# Mutations at the interface of a minibinder against a Clostridium tetani SF0329 family protein

The target was an SF0329 family protein from Clostridium tetani, and the sequence used may represent one domain of it. The binding site was a mostly helical surface with many nonpolar side chains, together with loops carrying charged residues.

Target sequence: MKKRLEEGIFDVWQFTDAVEKFLNLNIRDSLTSKNLLIRLLTIVDRRVGIRILKKIMNSISEQPIWLQYFYKLRLQAEEVVSYGQ

Starting minibinder, 64 residues: MTEEELVKKMRKFSDAMSDYLDEAAERGGPPSQEVSLELFEAMLEFQKAVMAFIKEFKEEEEES

Folding the sequences together gives this model.
């Protein structure tokens, strides 16, 4: 179960359950959840601003690579990186 | 699926979650069936996209 989730293997039931739990958690508790799907939900939640996203950066390297990808995707969606514009 | 399409589904889902929580807070109880169904639909779309992208990502990792 937990090993498969670290590899990104889950079903719709696990995802739905995670969403239900996430909607009943405050952001502080969701940030420290051991459920990787809840951590994904925290990363994509618009209530999580750039300040919190930067705090997650310090620990994201310890997470599964697929979760790190979604973290990077969220940063790109929230930040306008103008290195040539 | 492109990253742009994934981002769109991600935002739609995040917006639906915000709408759900806002209505729940306003009503002091469960949101309407309409808001709940909208969240469920957005969740299914995003969940499918997440699973598809992770599968693609793992296949690329194995090649490198």
């Amino acid at each position: 179960m937990k090993k498969r989730l670290e590899e990104g293997i889950f079903d719709v039931w696990q995802f739905t359950d995670a969403v239900e739990k996430f909607l009943n958690l405050n952001i502080r508790d969701s940030l420290t959840s051991k459920n990787l799907l809840i951590r994904l939900l925290t990363i994509v939640d618009r209530r999580v601003g750039i300040r919190i996203l930067k705090k997650i950066m310090n620990s994201i390297s310890e997470q599964p690579i697929w979760l790190q990808y979604f973290y990077k995707l969220r940063l790109q969606a929230e930040e306008v990186v103008s290195y040539g514009q | 699926m492109t990253e742009e399409e994934l981002v769109k589904k991600m935002r739609k889902f995040s917006d639906a979650m915000s709408d759900y929580l806002d209505e729940a807070a306003e009503r002091g109880g469960p949101p309407s069936q309409e808001v709940s169904l909208e969240l469920f639909e957005a969740m299914l779309e995003f969940q499918k996209a997440v699973m598809a992208f992770i599968k693609e990502f793992k296949e690329e990792e194995e090649e490198s």

All structures and binding effects described here were predicted by computation, and none is an experimental result.

In the starting design, binder helix 1 ran from target Y69 and L73, past target V44 and R46, to target L23. Binder helix 2 covered target V19, F15, F10, W66 and F70. Each design was made from, and compared with, the best one so far, called the baseline. Residues belong to the binder unless marked as the target's.

## Contacts along both helices

The mutation F53→Q, in helix 2, gave a design expected to be a stronger binder than the start. Phenylalanine had rested against target Y69, whereas glutamine reached both target Y69 and F70. Elsewhere, L21 lost contact with target R47, and F57 with target I65. A slimmer, flexible side chain may have fitted more easily beside these aromatic rings, although the contacts alone did not explain the gain. This design became the baseline.

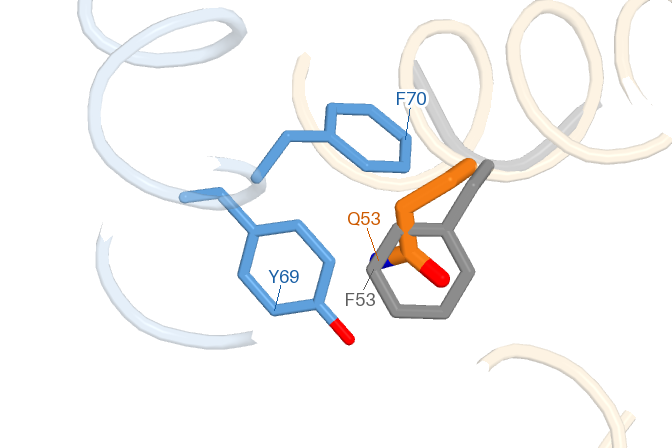
F53→Q beside target Y69 and F70, with the old side chain in gray, the new one in orange and target residues in blue. The close-ups each come from a single predicted structure, whose polar contacts are dashed; the text follows the consensus of the predictions, so the two can differ.

Combining E3→R, L6→F, R11→Y and S18→Q in helix 1 left expected binding about the same. R3 stayed on target L73 and added a hydrogen bond to target Q76, while F6 kept target F70 and L73 but lost target Y69. At position 11, a salt bridge to target E78 became a hydrogen bond, and the tyrosine ring lay against target R46, R74 and A77. Q18, like the serine before it, only grazed the target. Gains and losses may have cancelled, and none of the mutations was kept.

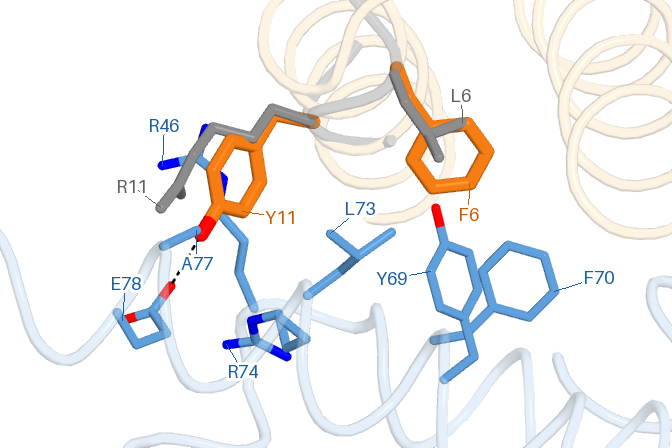
R11→Y and L6→F with target R46, Y69, F70, L73, R74, A77 and E78.

With Q47→F alone, the design was expected to be a much weaker binder. Glutamine at this helix 2 position had sat against target V12 and F15. In the variant the binder shifted, and the new ring lay among target G8, F10, W66 and F70. Helix 1 made some new contacts, but E3 and V7 left target L73, and L6 left target F70. In this sequence, the ring seemed to find an aromatic patch at the cost of displacing the rest of the interface. The baseline was retained.

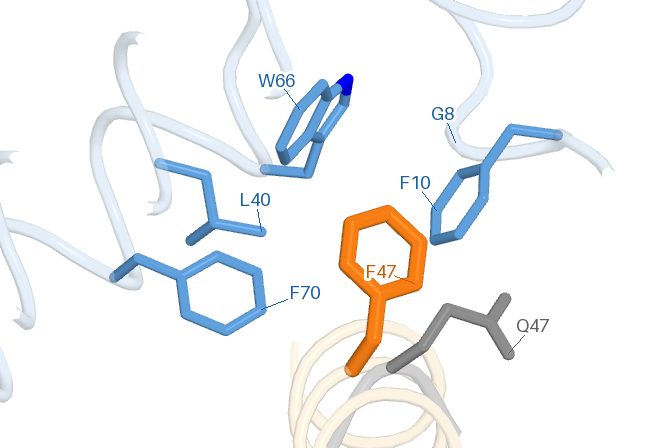
Q47→F near target G8, F10, L40, W66 and F70, with the old binder laid onto the new pose.

A design carrying E3→K, R11→Y, S18→I and F57→L was expected to be a stronger binder. Y11 again exchanged the salt bridge for a hydrogen bond to target E78 and settled against target R46, R74 and A77. I18 leaned on target R47, where serine had only brushed target R46. K3 remained on target L73, and L57, in helix 2, on target W66 and Y69. Among unchanged residues, S14 gained hydrogen bonds to the backbone of target V44 and R46, F13 reached target F15, and L6 lost target Y69.

Arginine has a long stem against which rings and aliphatic groups can pack, so better coverage of the target's arginines was a plausible benefit. No single mutation could be credited, particularly as R11→Y had also appeared in a design that made no headway. All four were carried into the new baseline.

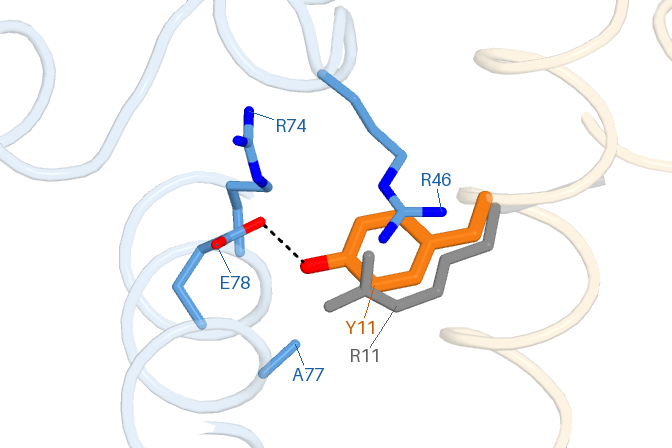
R11→Y among target R46, R74, A77 and E78.

L44→V made no appreciable difference to expected binding. The leucine, on helix 2, had only skimmed target V12, and the shorter valine made no lasting contact. The position appeared to lie at the rim, where little was at stake, and leucine was kept.

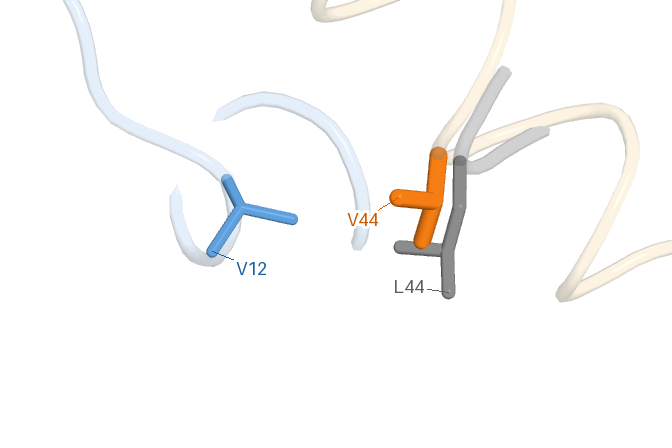
L44→V next to target V12.

## The middle of helix 1 and its neighbors on helix 2

Together, M10→I, Y11→L, F13→D and Q47→L produced what was expected to be a far weaker binder. The variant could not be placed reliably on the target, so its contacts were unknown. In the baseline, M10 had touched target V44 and R74, Y11 had bonded to target E78, F13 had lain against target F15, V19 and L41, and Q47 against target V12 and F15. Aspartate in the nonpolar surroundings of position 13 was one likely cost, since a charge is hard to strip of water, but its effect was not isolated. The set was discarded.

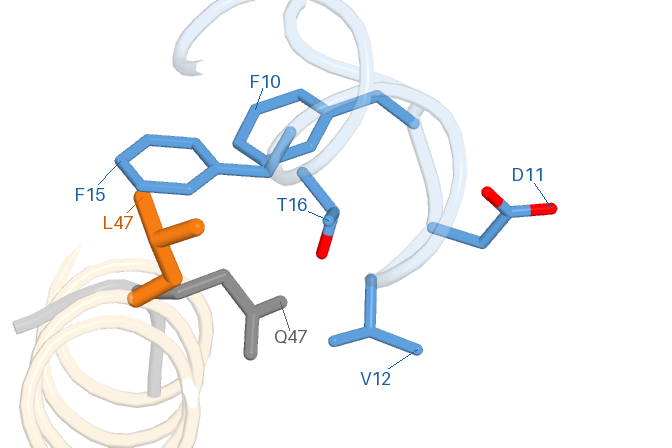
Q47→L near target F10, D11, V12, F15 and T16, with the variant laid onto the earlier design's pose.

The design with Y11→F, D15→S, F46→V and L57→Y was also expected to be a much weaker binder. F11 preserved the ring packing without the hydrogen bond to target E78, and S15 gave up the salt bridge to target R46. On helix 2, F46 had spanned target F15 and V44, but valine scarcely reached target F15. Y57 met target I65 in place of target W66 and Y69. Lost nonpolar bulk and a lost charge pair could both have contributed, and the baseline stood.

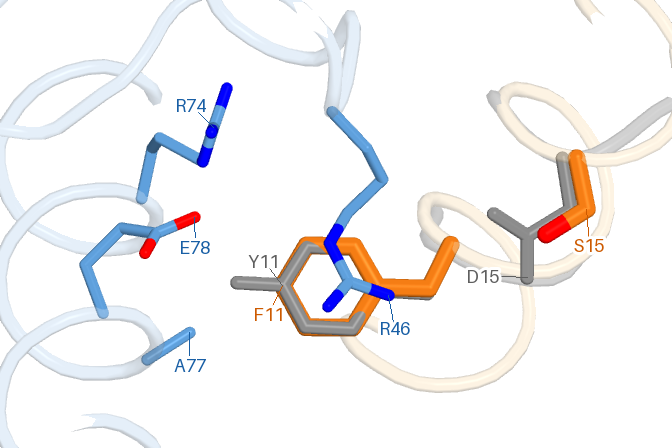
Y11→F and D15→S with target R46, R74, A77 and E78.

A large drop in expected binding followed Y11→F, F13→D, L21→G and F46→T. F11 again lacked the bond to target E78. D13 held none of the phenylalanine's contacts, G21 no longer reached target L23, and T46 made only glancing contact with target F15. Because F13 and F46 had met target F15 from different helices, replacing both with small polar residues probably left that patch poorly covered. These mutations were not adopted.

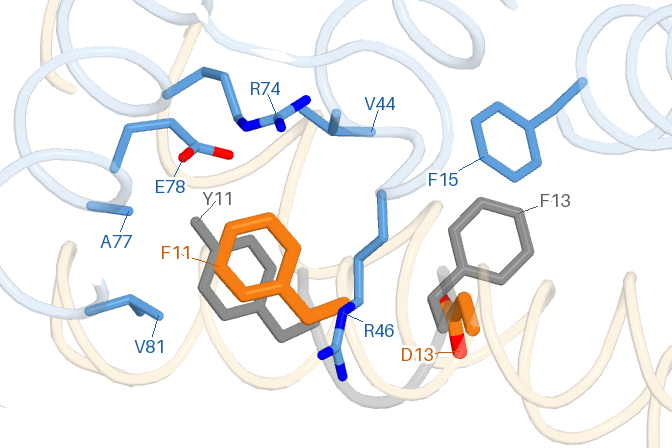
Y11→F and F13→D with target F15, V44, R46, R74, A77 and E78.

Tested alone, Y11→F was expected to give neither a stronger nor a weaker binder. The ring still lay on target R46, R74 and A77, while the hydrogen bond to target E78 disappeared with the hydroxyl. M10 additionally reached target L73, and F46 reached target F70. The hydrogen bond thus seemed dispensable, which pointed to the accompanying mutations as the source of the two preceding losses. Tyrosine stayed in the baseline.

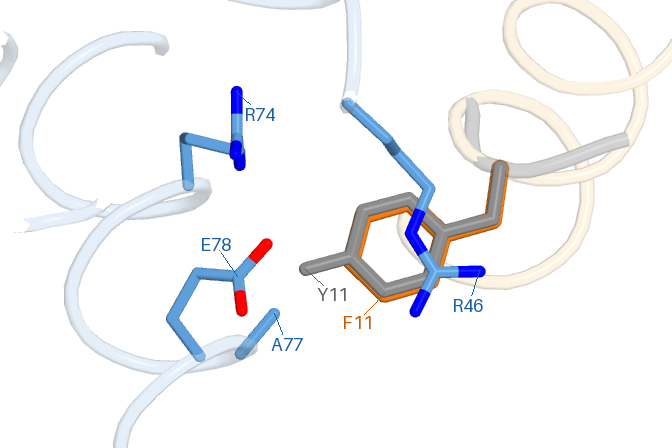
Y11→F among target R46, R74, A77 and E78.

The single mutation F13→N yielded a design expected to be a weaker binder. Where the ring had engaged target F15, V19 and L41, asparagine only brushed target L41. Neighboring S14 also lost its hydrogen bond to the backbone of target V44, and new contacts from Y11, D15 and M17 did not make up the difference. This nonpolar patch appeared to favor a large hydrophobic side chain, and F13 was retained.

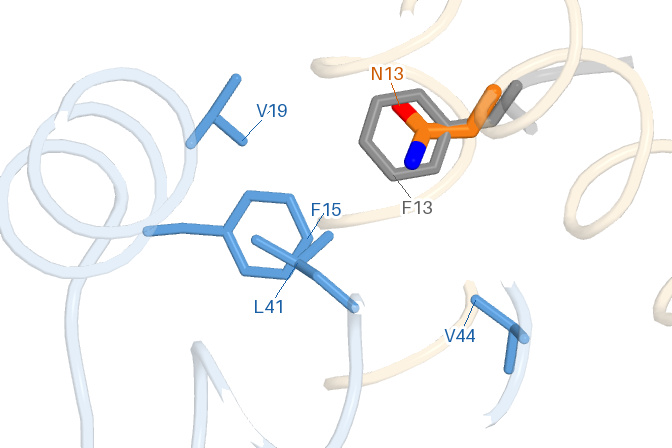
F13→N facing target F15, V19, L41 and V44.

## The target's 44–47 segment and the surrounding surface

S14→L was expected to make the design a much weaker binder. Serine had nestled against target V44 and R46 and hydrogen-bonded to the backbone of both. Leucine touched target V44 and D45 but formed neither bond. In addition, M10 and Y11 lost target R74, and Y11 lost its bond to target E78. The larger side chain probably kept helix 1 from seating closely, and it was rejected.

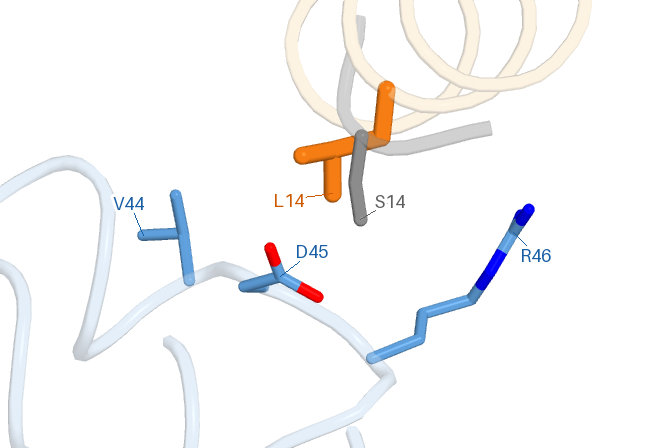
S14→L against target V44, D45 and R46.

When L6→F, S14→K, M17→V and M51→L were combined, a far weaker binder was expected. No dependable binding arrangement emerged. The mutations had altered the residues facing target F70 and L73 (L6), the backbone of target V44 and R46 (S14), target F22 and L23 (M17), and target F10 (M51). A long, positive lysine beside target R46 was a reasonable suspect, though the other changes could not be excluded. The baseline was unchanged.

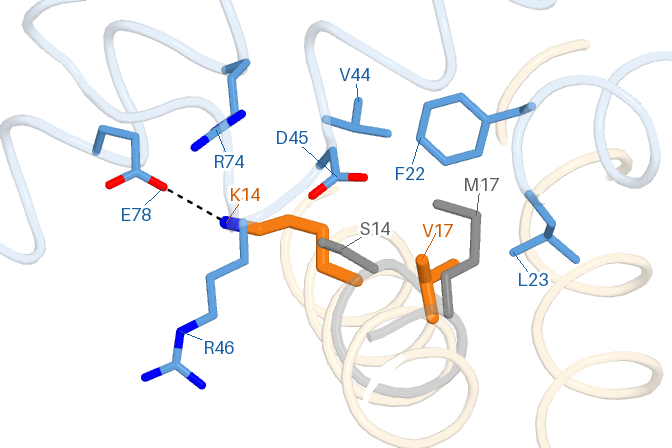
S14→K and M17→V with target F22, L23, V44, D45, R46, R74 and E78.

For S14→H, the expectation was again a much weaker binder. Histidine lay against target D45 and R46 and kept a hydrogen bond to the backbone of target R46, but not to that of target V44. Y11 came away from target R74, and F13 from target F15. An ability to form hydrogen bonds was apparently insufficient without serine's small size, and serine remained.

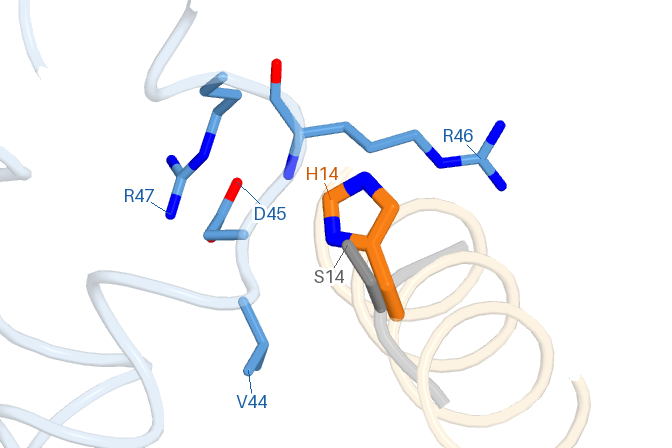
S14→H beside target V44, D45, R46 and R47.

The mutations Y11→K, Q47→E and Q53→F gave a design expected to be a far weaker binder. Lysine forfeited the ring's packing and brought a positive charge close to target R46. E47 still touched target V12 and F15 and added target F10, while F53 had the same partners as glutamine, target Y69 and F70. Repulsion at position 11 offered one explanation, but the design also put a charge on a nonpolar patch and reversed the earlier favorable mutation at position 53. It was set aside.

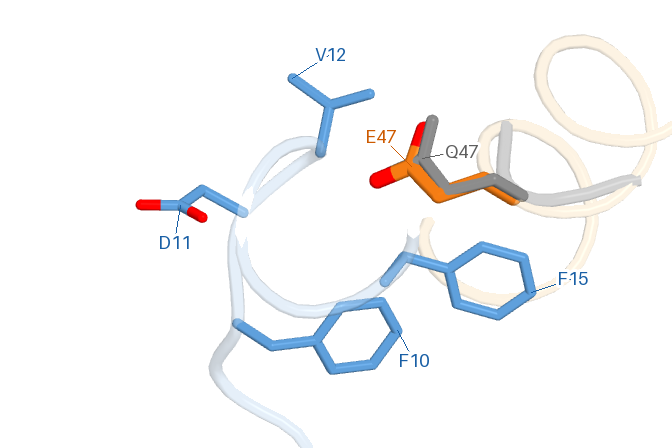
Q47→E near target F10, D11, V12 and F15.

Expected binding weakened sharply with S14→Y. Tyrosine rested on target D45 and R46 with neither of serine's backbone hydrogen bonds. F13 lost target F15, and I18 lost target R47. Leucine, histidine and tyrosine differ widely in chemistry yet had all fared badly, suggesting that the shared problem was too much bulk so close to the target backbone. S14 was kept.

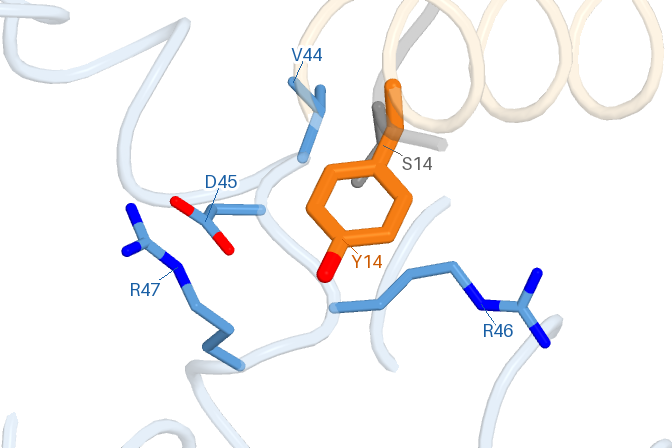
S14→Y beside target V44, D45, R46 and R47.

## Helix 2 and the target's N-terminal region

A design with L6→F, M43→Y and I54→W was expected to be a much weaker binder. Its position on the target could not be modelled with confidence. In the baseline, L6 had fitted against target F70 and L73, M43 against target F15, T16 and V19, and I54 among target G8, F10 and W66. Each mutation put a larger aromatic group into an occupied space, so crowding was plausible, although it could not be traced to one position. None was carried forward.

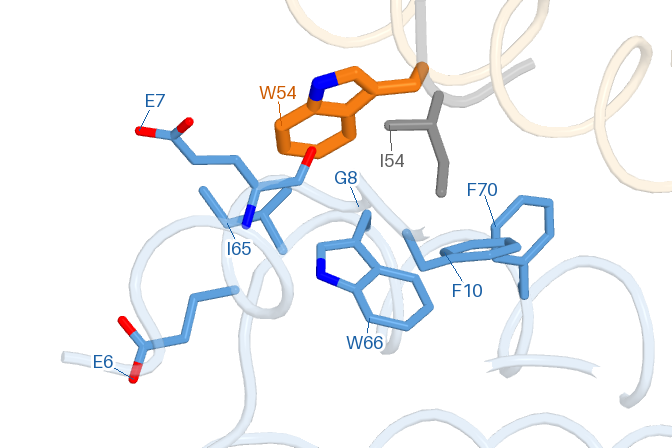
I54→W among target E7, G8, F10, I65, W66 and F70.

With F40→K, M43→K and Q47→F, the design was expected to be a stronger binder. Position 40 made no persistent target contact before or after. K43 matched methionine's packing on target F15, T16 and V19 and added a hydrogen bond to target T16, as suits a long aliphatic chain with a polar tip. F47 kept glutamine's partners, target V12 and F15, and extended to target F10 and D11, while V50 lost target L40.

The ring at position 47 therefore stayed on its original patch, unlike in the design carrying Q47→F alone. The new lysines or the mutations adopted in between may have made this possible, but their roles were not separated. All three mutations were kept.

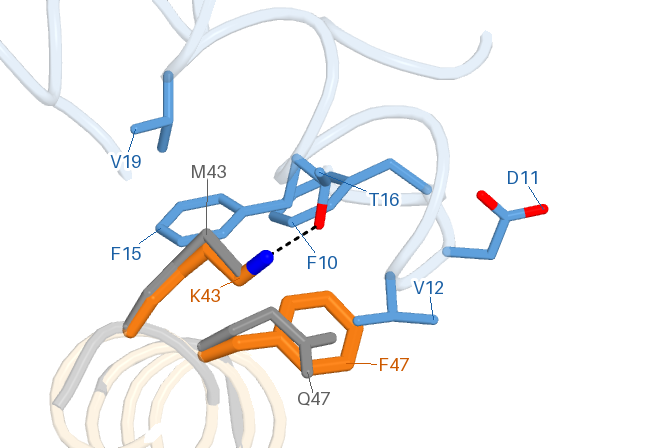
Q47→F and M43→K with target F10, D11, V12, F15, T16 and V19.

## The interface as a whole

That last design was the best overall and was expected to be a much stronger binder than the start, with a confidently predicted interface. It carried E3→K, R11→Y, S18→I, F40→K, M43→K, Q47→F, F53→Q and F57→L.

Final sequence: MTKEELVKKMYKFSDAMIDYLDEAAERGGPPSQEVSLELKEAKLEFFKAVMAQIKELKEEEEES

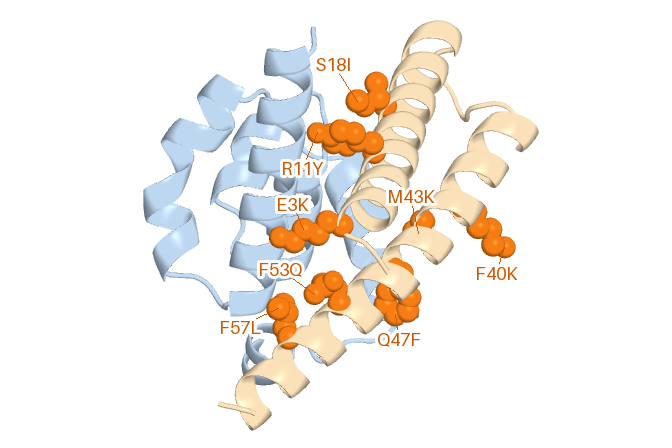
The whole final complex, with the target in pale blue, the binder in pale orange and side chains that differ from the start as orange spheres.

The predictions favored a broad, largely nonpolar face across both helices, with a small polar residue against the target's 44–47 segment. The clearest preferences came from single mutations: serine at position 14, bonded to the backbone of target V44 and R46, and a large hydrophobic residue at position 13, against target F15 and L41. At position 11, tyrosine and phenylalanine served about equally against target R46, R74 and A77, and at position 53 glutamine was preferred to phenylalanine.

Combined mutations gave less direct support for F46 on target F15 and V44, D15 paired with target R46, I18 along target R47, K43 reaching target T16, and aliphatic side chains at positions 54 and 57 beside target W66. Phenylalanine at position 47 was favored only in the company of other changes. The predictions argued against bulk at position 14 and small polar residues at position 13 and, more tentatively, against shrinking position 46, lysine at position 11, and enlarging several packed positions at once.